Changing a nanobody against an Acinetobacter WG repeat-containing protein

The starting design was a nanobody of 112 residues, modelled against a mostly looped surface of a WG repeat-containing protein from Acinetobacter. The target sequence may represent a single domain. All structures and outcomes described here were computed, and none was checked by experiment.

Target sequence: MKRTEIFNNFQCPFINGIFLHNGEIFVLDYRNKDNATVDIVRKLNFFDDKVKKADLIDFDYMGQISYADYQIRYGEGSFGGDGVVGLFLKNELVWFLFLENSNPFCKAIIKDHIVFVQSTNGVIFSIPIDNPQLLQVVKNPDFL

Starting nanobody: EVQLVESGGGLVQAGGSLRLSCVASGIIVEDSRLAWYRQPPGNERDWVATIIGDSTRYADSVKGRFTVSRDNAKNTLYLQMNSLEPEDTATYYCWDLDLRIWGQGTLVTVSS

A model of the two together, with the target as the first chain:
């Protein structure tokens, strides 16, 4: 199973996480009760049996924005409760975020080399382009 | 041609239960990807639950308290809401994930 074929077919492993080009996966725990938080809980590699045996989930990109040679494409998972973001450099996927229970991502901007995505329920995430594993829930959304 | 009509909302005390209905016309509920969303007063719409075939998924805030189901003979989607909390106060909407259409909504008010 080739990694690029899965994502090019608008599917990803049903793992809440960030999928890097190098095969690393940062598994996330996102909670949205009272105060939204997102934390890394472990790392996997794309070649791990857990990843290879994971169900695939379909997703759709619903919008995109450009930033120099980057494209940021954002959207939703097939059950309507999840958000997705793909960062592309010259049309090649650099990293992909699948965030279970985030609600669909419906808006994005870039400021200071950081992607800010907003879900339909109003939560905003900051995602550094070069280190997406440092993503955070934005507490002060002045720029949106 | 396609319509989704929600009903069953009302005023209920915390700890209580309600069952919401979404009657569909112009689509077959059994074959559809259908979801419940809710819009708390002054806030955006938030995902609650989805049913696709025999698979169901729930937002963390309602897991164990809410159940999505359908009655194919009545072409109706249901949301059973138990152990209601004031934070569940919202207008609840039925949503077709493929056609991207909403119903008119039904208001649920949970008093403390």
């Amino acid at each position: 199973m080739k990694r690029t074929e899965i994502f090019n077919n608008f599917q990803c492993p049903f793992i809440n996480g960030i999928f890097l080009h190098n095969g690393e996966i940062f598994v996330l725990d996102y909670r949205n009760k009272d105060n939204a938080t997102v934390d890394i809980v472990r790392k996997l590699n794309f070649f791990d049996d857990k990843v290879k045996k994971a169900d695939l989930i379909d997703f759709d990109y619903m919008g995109q924005i450009s930033y120099a040679d980057y494209q940021i494409r954002y959207g939703e998972g097939s059950f309507g409760g999840d958000g997705v973001v793909g960062l592309f450099l010259k049309n090649e996927l650099v990293w992909f975020l699948f965030l279970e229970n985030s609600n669909p991502f419906c808006k994005a901007i870039i400021k200071d080399h950081i992607v800010f995505v907003q879900s339909t329920n109003g939560v905003i995430f900051s995602i550094p382009i070069d280190n997406p594993q440092l993503l955070q829930v934005v507490k002060n959304p002045d720029f949106l | 041609e396609v319509q989704l009509v929600e009903s069953g909302g009302g005023l209920v005390q915390a700890g209580g239960s309600l069952r919401l209905s979404c009657v569909a016309s112009g689509i077959i509920v059994e074959d559809s990807r259908l979801a419940w969303y809710r819009q708390p007063p002054g806030n955006e719409r938030d995902w609650v639950a989805t049913i696709i075939g025999d698979s169901t998924r729930y937002a963390d805030s309602v897991k164990g308290r809410f159940t999505v189901s359908r009655d194919n003979a009545k072409n109706t989607l249901y949301l059973q809401m138990n152990s209601l909390e004031p934070e569940d106060t919202a207008t609840y909407y039925c949503w077709d994930l493929d056609l991207r259409i909403w119903g008119q909504g039904t208001l649920v008010t949970v008093s403390s």

Residues are numbered consecutively along each chain, not by an antibody numbering scheme. The nanobody sat over the target loop running from Ser78 to Asp82. Its Thr50, Ile52, Ser55 and Arg57 in CDR2, together with Leu97 in CDR3, gathered around the target's Phe79. Arg57 also lay against the target's Phe14 and formed salt bridges with Asp82 and Glu100, while the nanobody's Arg100 paired with the target's Glu76. Arg33 in CDR1, Thr50 and the framework residue Tyr37 hydrogen-bonded to the target backbone at Ser78, Phe79 and Gly80, respectively.

Further along the framework, Trp47 covered the target's Gly80 and Gly81, and Glu44, Asp46 and Asp60 reached toward the target's Asn101, Asn103 and Asn121. In each round, a script changed the nanobody, and the variant was compared with the best design so far.

Round 1. Changing arginine 57 to leucine sent computed binding sharply down from that of the starting design. This CDR2 arginine had rested against the target's Phe14 and Phe79 while its charged tip engaged Asp82 and Glu100. Leucine could offer a hydrophobic surface to the rings, but it was shorter and had nothing to offer the acids. The variant could not be placed reliably on the target, plausibly because that charge pairing was gone.

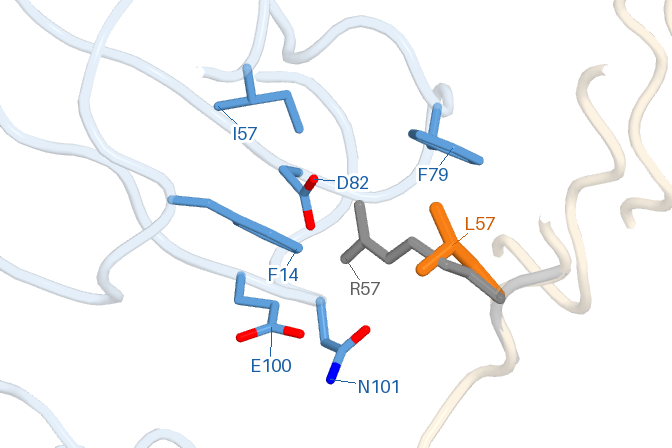
Arginine 57 to leucine, overlaid on the earlier pose, with the old side chain in gray, the new one in orange and target residues, including Phe14, Phe79, Asp82 and Glu100, in blue. Here and below, any dashes link polar atoms that lie close in one sampled model; the text follows the consensus of the predictions, so the two can differ.

Round 2. With leucine 97 to phenylalanine in CDR3, the nanobody was far less likely to bind, by the model. Leu97 had leaned on the target's Phe79, and the variant had no convincing bound position. Aromatic rings often pack well together, but they need room and a suitable angle. A larger, rigid side chain may not have fitted the space that leucine occupied.

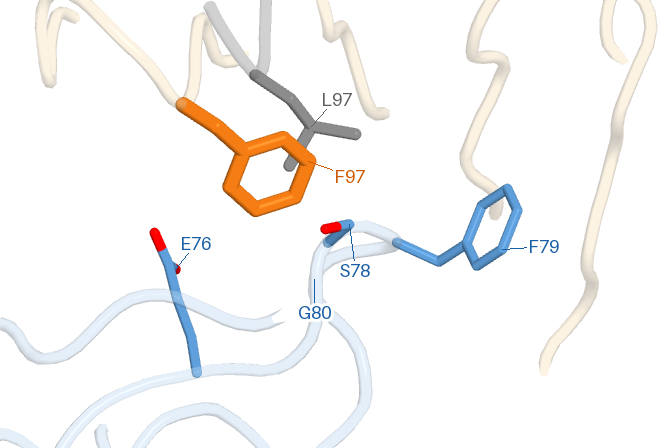
Leucine 97 to phenylalanine, beside the target's Glu76, Ser78, Phe79 and Gly80.

Round 3. Leucine 97 to aspartate underperformed badly in silico. The nonpolar contact with the target's Phe79 again gave way to an uncertain pose. Aspartate was small enough to fit, but it would have put a carboxylate against a hydrophobic ring, close to the target's acidic Glu76. Together with the previous round, this suggested that the position was sensitive to both shape and polarity.

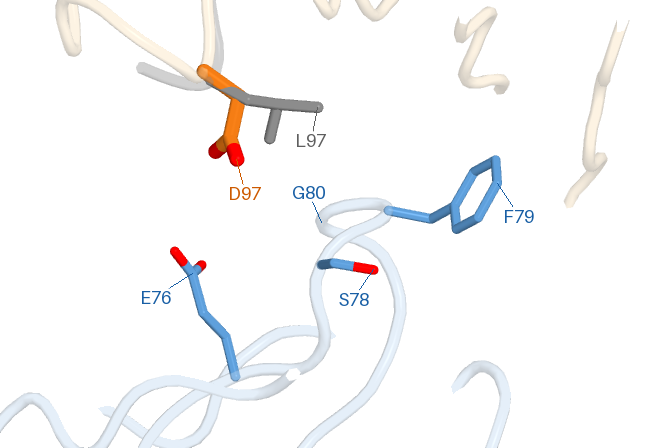
Leucine 97 to aspartate, superimposed on the earlier pose near the target's Glu76, Ser78, Phe79 and Gly80.

Round 4. The change of leucine 99 to asparagine gave a nanobody predicted to bind much more weakly. Leu99 had made no consistent contact with the target, yet the variant lacked a dependable pose, so the contacts did not explain the result. The residue lay in CDR3 between Leu97 and Arg100, which both touched the target, and asparagine may have altered how the loop presented them.

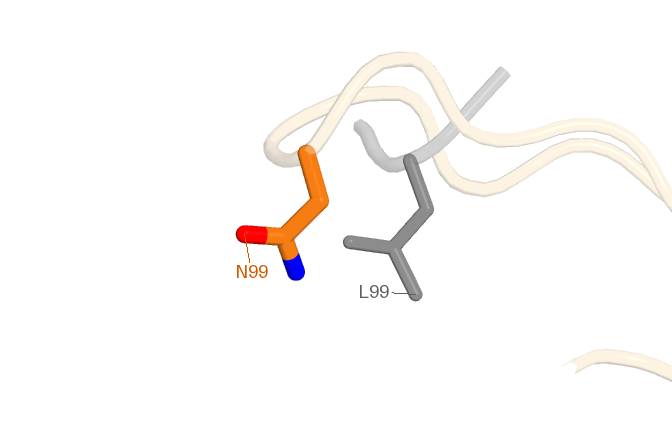
Leucine 99 to asparagine, with no target residue close enough to be drawn.

Round 5. Computed binding went up when leucine 34 was changed to isoleucine, and this variant became the best design so far. Neither side chain made a lasting contact with the target. This CDR1 position usually points into a nanobody's core, and isoleucine's branching close to the backbone suits a strand. It might have steadied the neighbouring Arg33, although no contact at position 34 accounted for the gain.

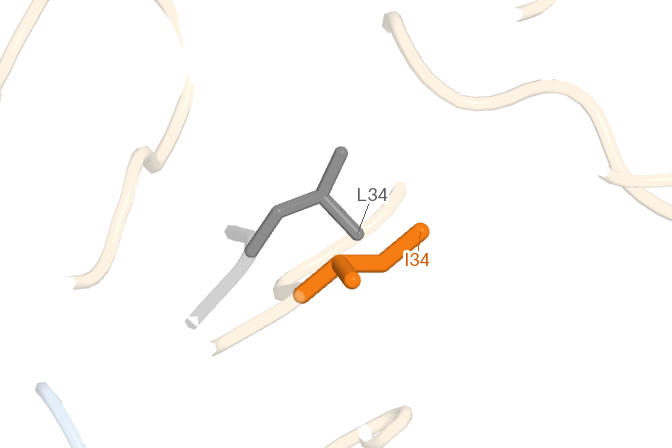
Leucine 34 to isoleucine, with no target residue within drawing range.

Round 6. Tyrosine 58 to tryptophan and leucine 99 to arginine, made together, outperformed the Ile34 design in silico, and both were carried forward. In CDR2, Trp58 only grazed the target's Asn101, as the tyrosine had, and in CDR3, Arg99 stayed as free of the target as the leucine. The contacts offered no explanation, and neither change could be credited alone. The pair did show that position 99 need not be hydrophobic, at least alongside Ile34 and Trp58, so polarity alone was an unlikely reason for the result with asparagine.

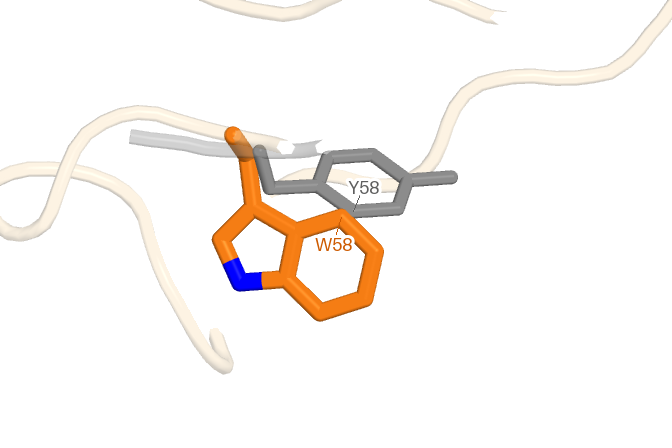
Tyrosine 58 to tryptophan, with no target residue near enough to appear.

Round 7. Arginine 33 to histidine made the nanobody much less likely to bind, by the model. In the best design so far, this CDR1 arginine hydrogen-bonded to the backbone of the target's Ser78 and also formed a salt bridge with the target's Asp60. Histidine, being shorter and mostly uncharged at neutral pH, probably could not serve both partners. No trustworthy pose emerged for the variant.

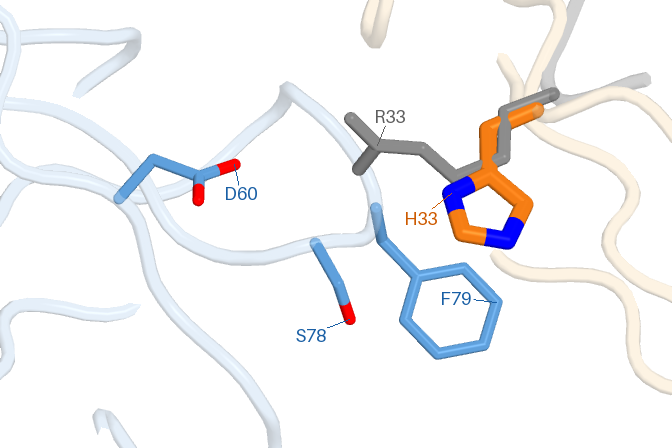
Arginine 33 to histidine, near the target's Asp60, Ser78 and Phe79.

Round 8. Arginine 33 to phenylalanine was combined with leucine 97 to isoleucine, and computed binding went down steeply. The model did not settle on a bound arrangement. Phenylalanine could replace neither the salt bridge to the target's Asp60 nor the hydrogen bond to Ser78, while isoleucine would have presented a different shape to Phe79. Given the histidine result, losing Arg33 could have been enough, but the effects were not separated, and isoleucine at 97 could not be judged on its own.

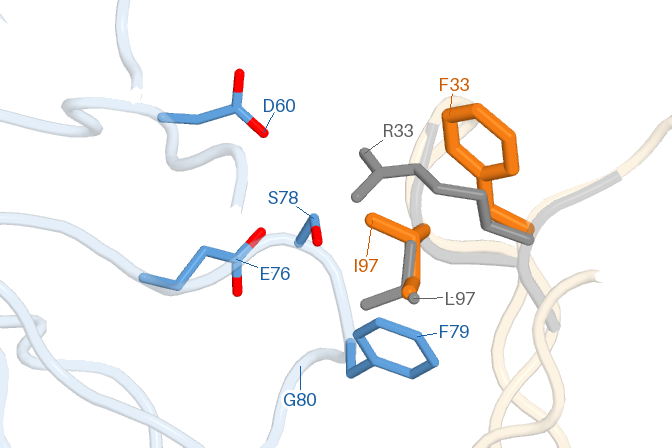
Arginine 33 to phenylalanine and leucine 97 to isoleucine, overlaid on the earlier pose with the target's Asp60, Glu76, Ser78, Phe79 and Gly80.

Round 9. After serine 55 was changed to aspartate, the nanobody was predicted to bind more weakly. The new CDR2 side chain still touched the target's Phe79, as serine had. The visible difference was at the nanobody's nearby Arg57, which lost its salt bridges to the target's Asp82 and Glu100. The added carboxylate may have competed for that arginine or been repelled by the acidic target surface, disturbing the contacts around it while keeping its own.

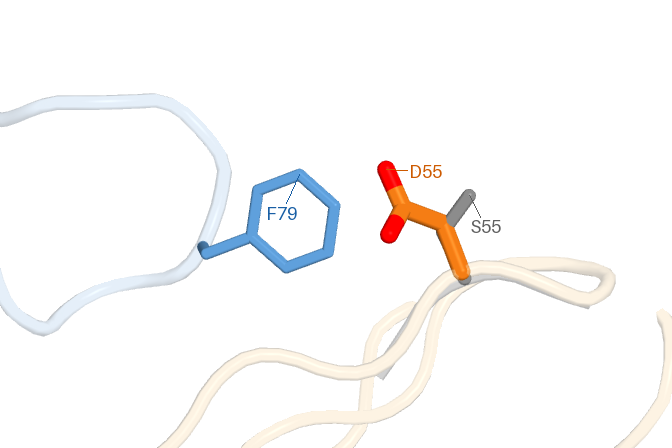
Serine 55 to aspartate, next to the target's Phe79.

Round 10. Isoleucine 52 to lysine, also in CDR2, underperformed the best design so far in silico. Isoleucine had simply rested on the target's Phe79. Lysine kept that contact, lay against and hydrogen-bonded to the target's Ser78, and reached the target's Asp58 to form a salt bridge. These additions evidently did not pay for the change. Exposed polar contacts compete with water, and a flexible lysine may have been a poorer partner for the ring than a compact, branched hydrocarbon.

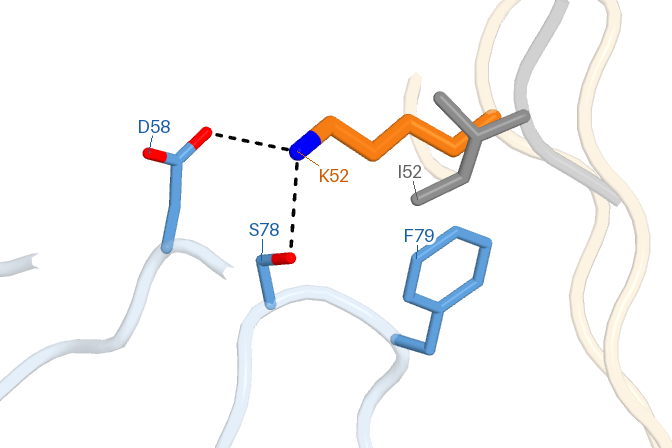
Isoleucine 52 to lysine, with the target's Asp58, Ser78 and Phe79.

Round 11. Computed binding went far down with leucine 97 to tyrosine. Where leucine had fitted against the target's Phe79, the variant yielded no reliable complex. Tyrosine brought the bulk of phenylalanine plus a hydroxyl group that would need a partner if buried. The similar results for the two rings supported the inference that this part of CDR3 had little room for an aromatic side chain.

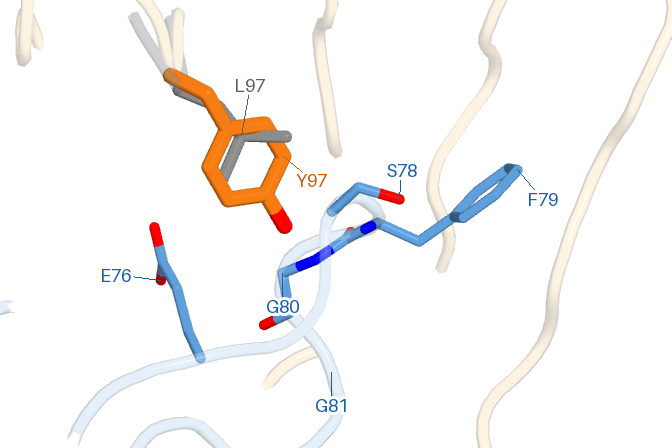
Leucine 97 to tyrosine, laid over the earlier pose beside the target's Glu76 and Ser78 through Gly81.

Round 12. A nanobody carrying arginine 57 to asparagine was far less likely to bind, by the model. It took up a different pose, with Asn57 against the target's Arg42 instead of the patch formed by Phe14, Phe79, Asp82 and Glu100. Asparagine was polar, but it had neither arginine's charge nor its reach. The new contact was better read as a sign that the original anchorage had been lost than as a useful alternative site.

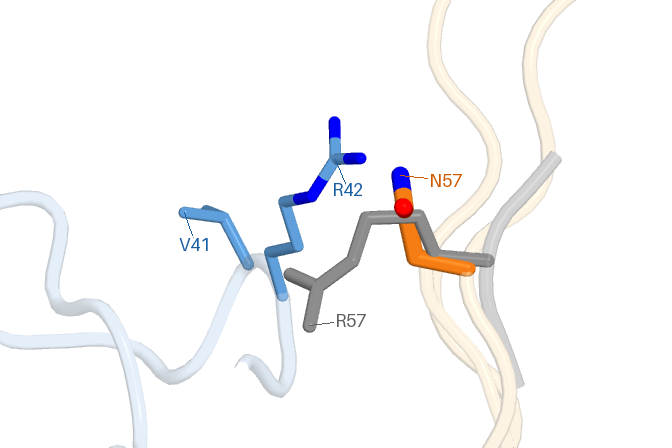
Arginine 57 to asparagine, with the earlier nanobody superimposed on the variant's pose near the target's Val41 and Arg42.

Round 13. Serine 55 to lysine was predicted to bind more tightly, and it joined Ile34, Trp58 and Arg99 in the best design so far. Lysine touched the target's Phe79, as serine had, and formed no salt bridge of its own. Since aspartate had made the same contact with the opposite outcome, charge was a reasonable explanation: a positive group would suit the acidic surroundings and would not compete for the nanobody's Arg57. Lysine's longer hydrocarbon stem may also have covered the ring better.

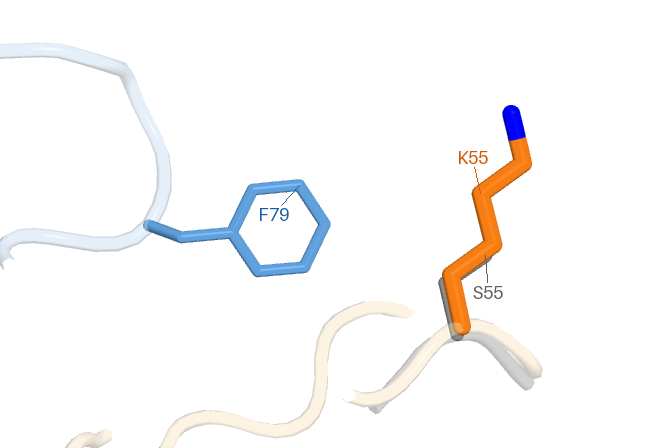
Serine 55 to lysine, next to the target's Phe79.

Round 14. Changing arginine 100 to threonine in CDR3 drove computed binding down by a wide margin. The arginine had formed a salt bridge with the target's Glu76, whereas the short, neutral threonine made no persistent contact. The salt bridge between the nanobody's Arg33 and the target's Asp60 disappeared as well. This suggested that Arg100 helped hold that whole side of the interface in place.

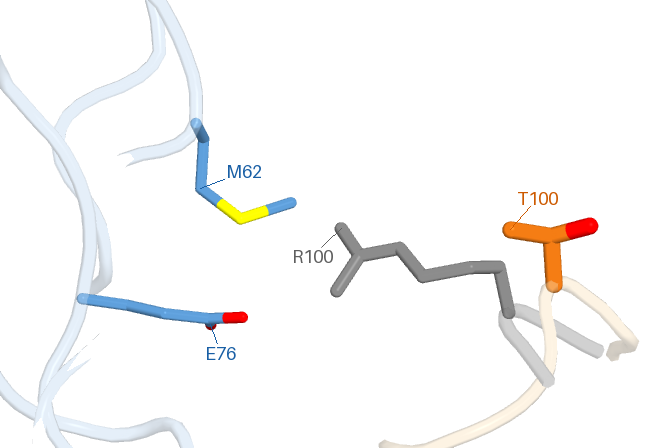
Arginine 100 to threonine, near the target's Met62 and Glu76.

Round 15. With threonine 50 to leucine, the design underperformed heavily in silico. This CDR2 threonine had both touched the target's Phe79 and hydrogen-bonded to its backbone, and without it the pose became uncertain. Leucine might seem a natural neighbour for a phenyl ring, but it added bulk and lacked the hydroxyl group. It probably crowded the target loop while leaving a backbone group without its partner.

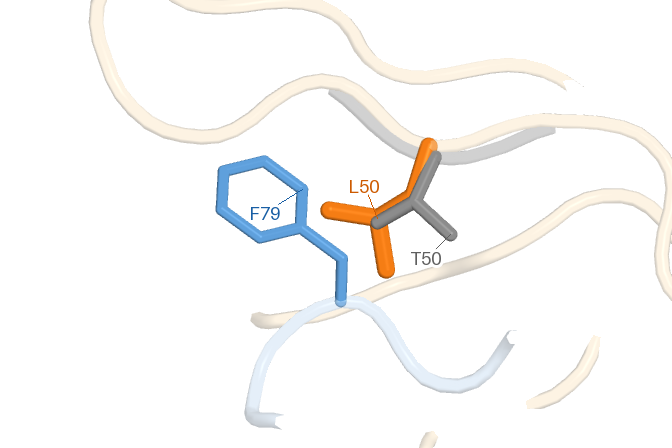
Threonine 50 to leucine, beside the target's Phe79.

Round 16. Threonine 50 to glutamate was predicted to bind far more weakly. Here too, the close fit to the target's Phe79 was replaced by a complex that could not be modelled with confidence. Glutamate could accept hydrogen bonds, but it could not normally donate one as threonine could, and its charge would be costly to bury. With both a nonpolar and a charged replacement faring poorly, the position seemed to call for a small side chain bearing a hydroxyl.

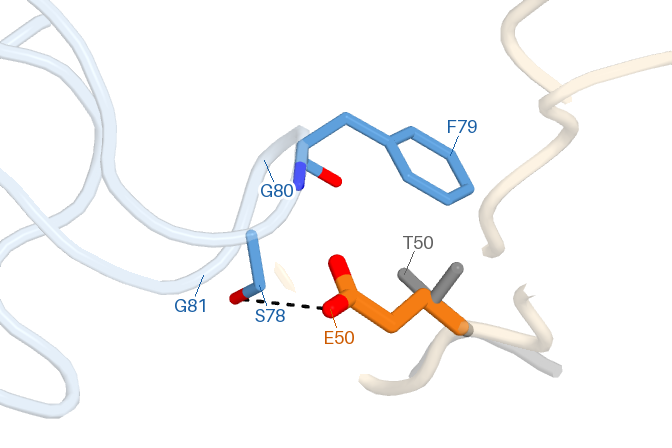
Threonine 50 to glutamate, alongside the target's Ser78, Phe79, Gly80 and Gly81.

Round 17. When arginine 57 was changed to isoleucine, computed binding went down markedly. No dependable pose remained in which to look for the former contacts with the target's Phe14, Phe79, Asp82 and Glu100. Isoleucine, like leucine and asparagine, was shorter than arginine and uncharged. The likeliest common explanation was that this patch needed a side chain able to lie along the rings and still carry a positive charge to the acids.

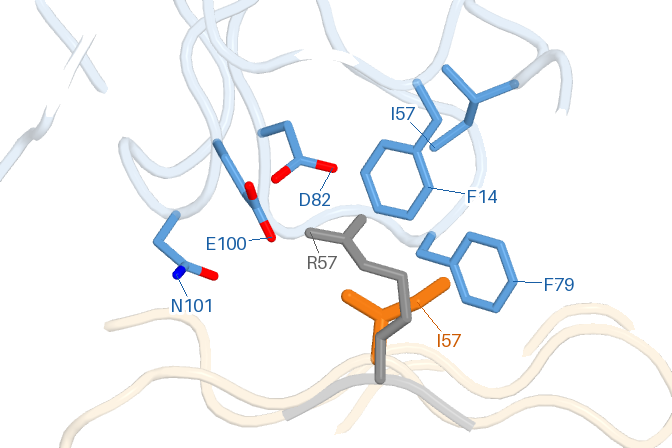
Arginine 57 to isoleucine, superimposed on the earlier pose with target residues including Phe14, Phe79, Asp82 and Glu100.

The best design overall was the one from round 13. It carried leucine 34 to isoleucine, serine 55 to lysine, tyrosine 58 to tryptophan and leucine 99 to arginine, and it was predicted to bind far more tightly than the starting nanobody.

Final nanobody: EVQLVESGGGLVQAGGSLRLSCVASGIIVEDSRIAWYRQPPGNERDWVATIIGDKTRWADSVKGRFTVSRDNAKNTLYLQMNSLEPEDTATYYCWDLDRRIWGQGTLVTVSS

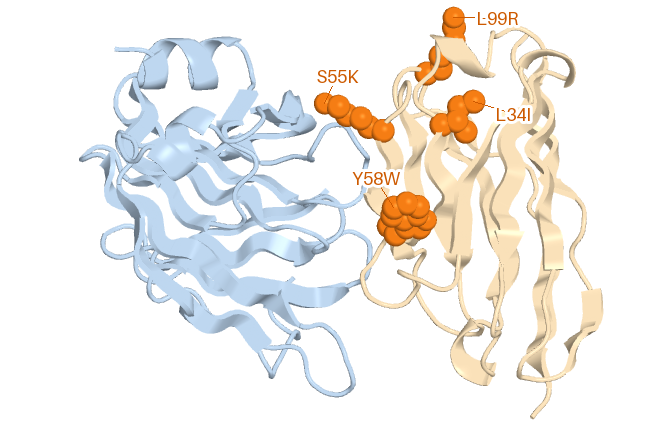
The whole final complex, with the target in pale blue, the nanobody in pale orange and the side chains that differ from the start as orange spheres.

The final interface was modelled with confidence and kept the original arrangement. In addition, the nanobody's Arg33 paired with the target's Asp60, Trp47 hydrogen-bonded to the backbone of Phe79, and Leu97 extended its contact to Gly80. Of the changed residues, only Lys55 made a firm contact with the target.

What the predictions favored against this target was a close-fitting pocket for Phe79, bordered by positive charges. On the nanobody, the pocket called for a small hydroxyl-bearing residue at 50 and compact aliphatic side chains at 52 and 97, with threonine, isoleucine and leucine preferred to everything tried in their place. Arginine was favored at 33 for the target's Asp60 and Ser78, at 57 for Asp82, Glu100 and the neighbouring rings, and at 100 for Glu76. The framework contacts from Tyr37, Glu44, Asp46, Trp47 and Asp60 persisted, but their importance was never probed.

The predicted gains came around this core, from lysine at 55, isoleucine at 34, and tryptophan at 58 together with arginine at 99. The predictions argued against removing the anchoring arginines, putting acids near the target's Phe79, enlarging residues 50 or 97, and placing asparagine at 99. They also disfavored trading the hydrophobic fit at 52 for extra polar contacts.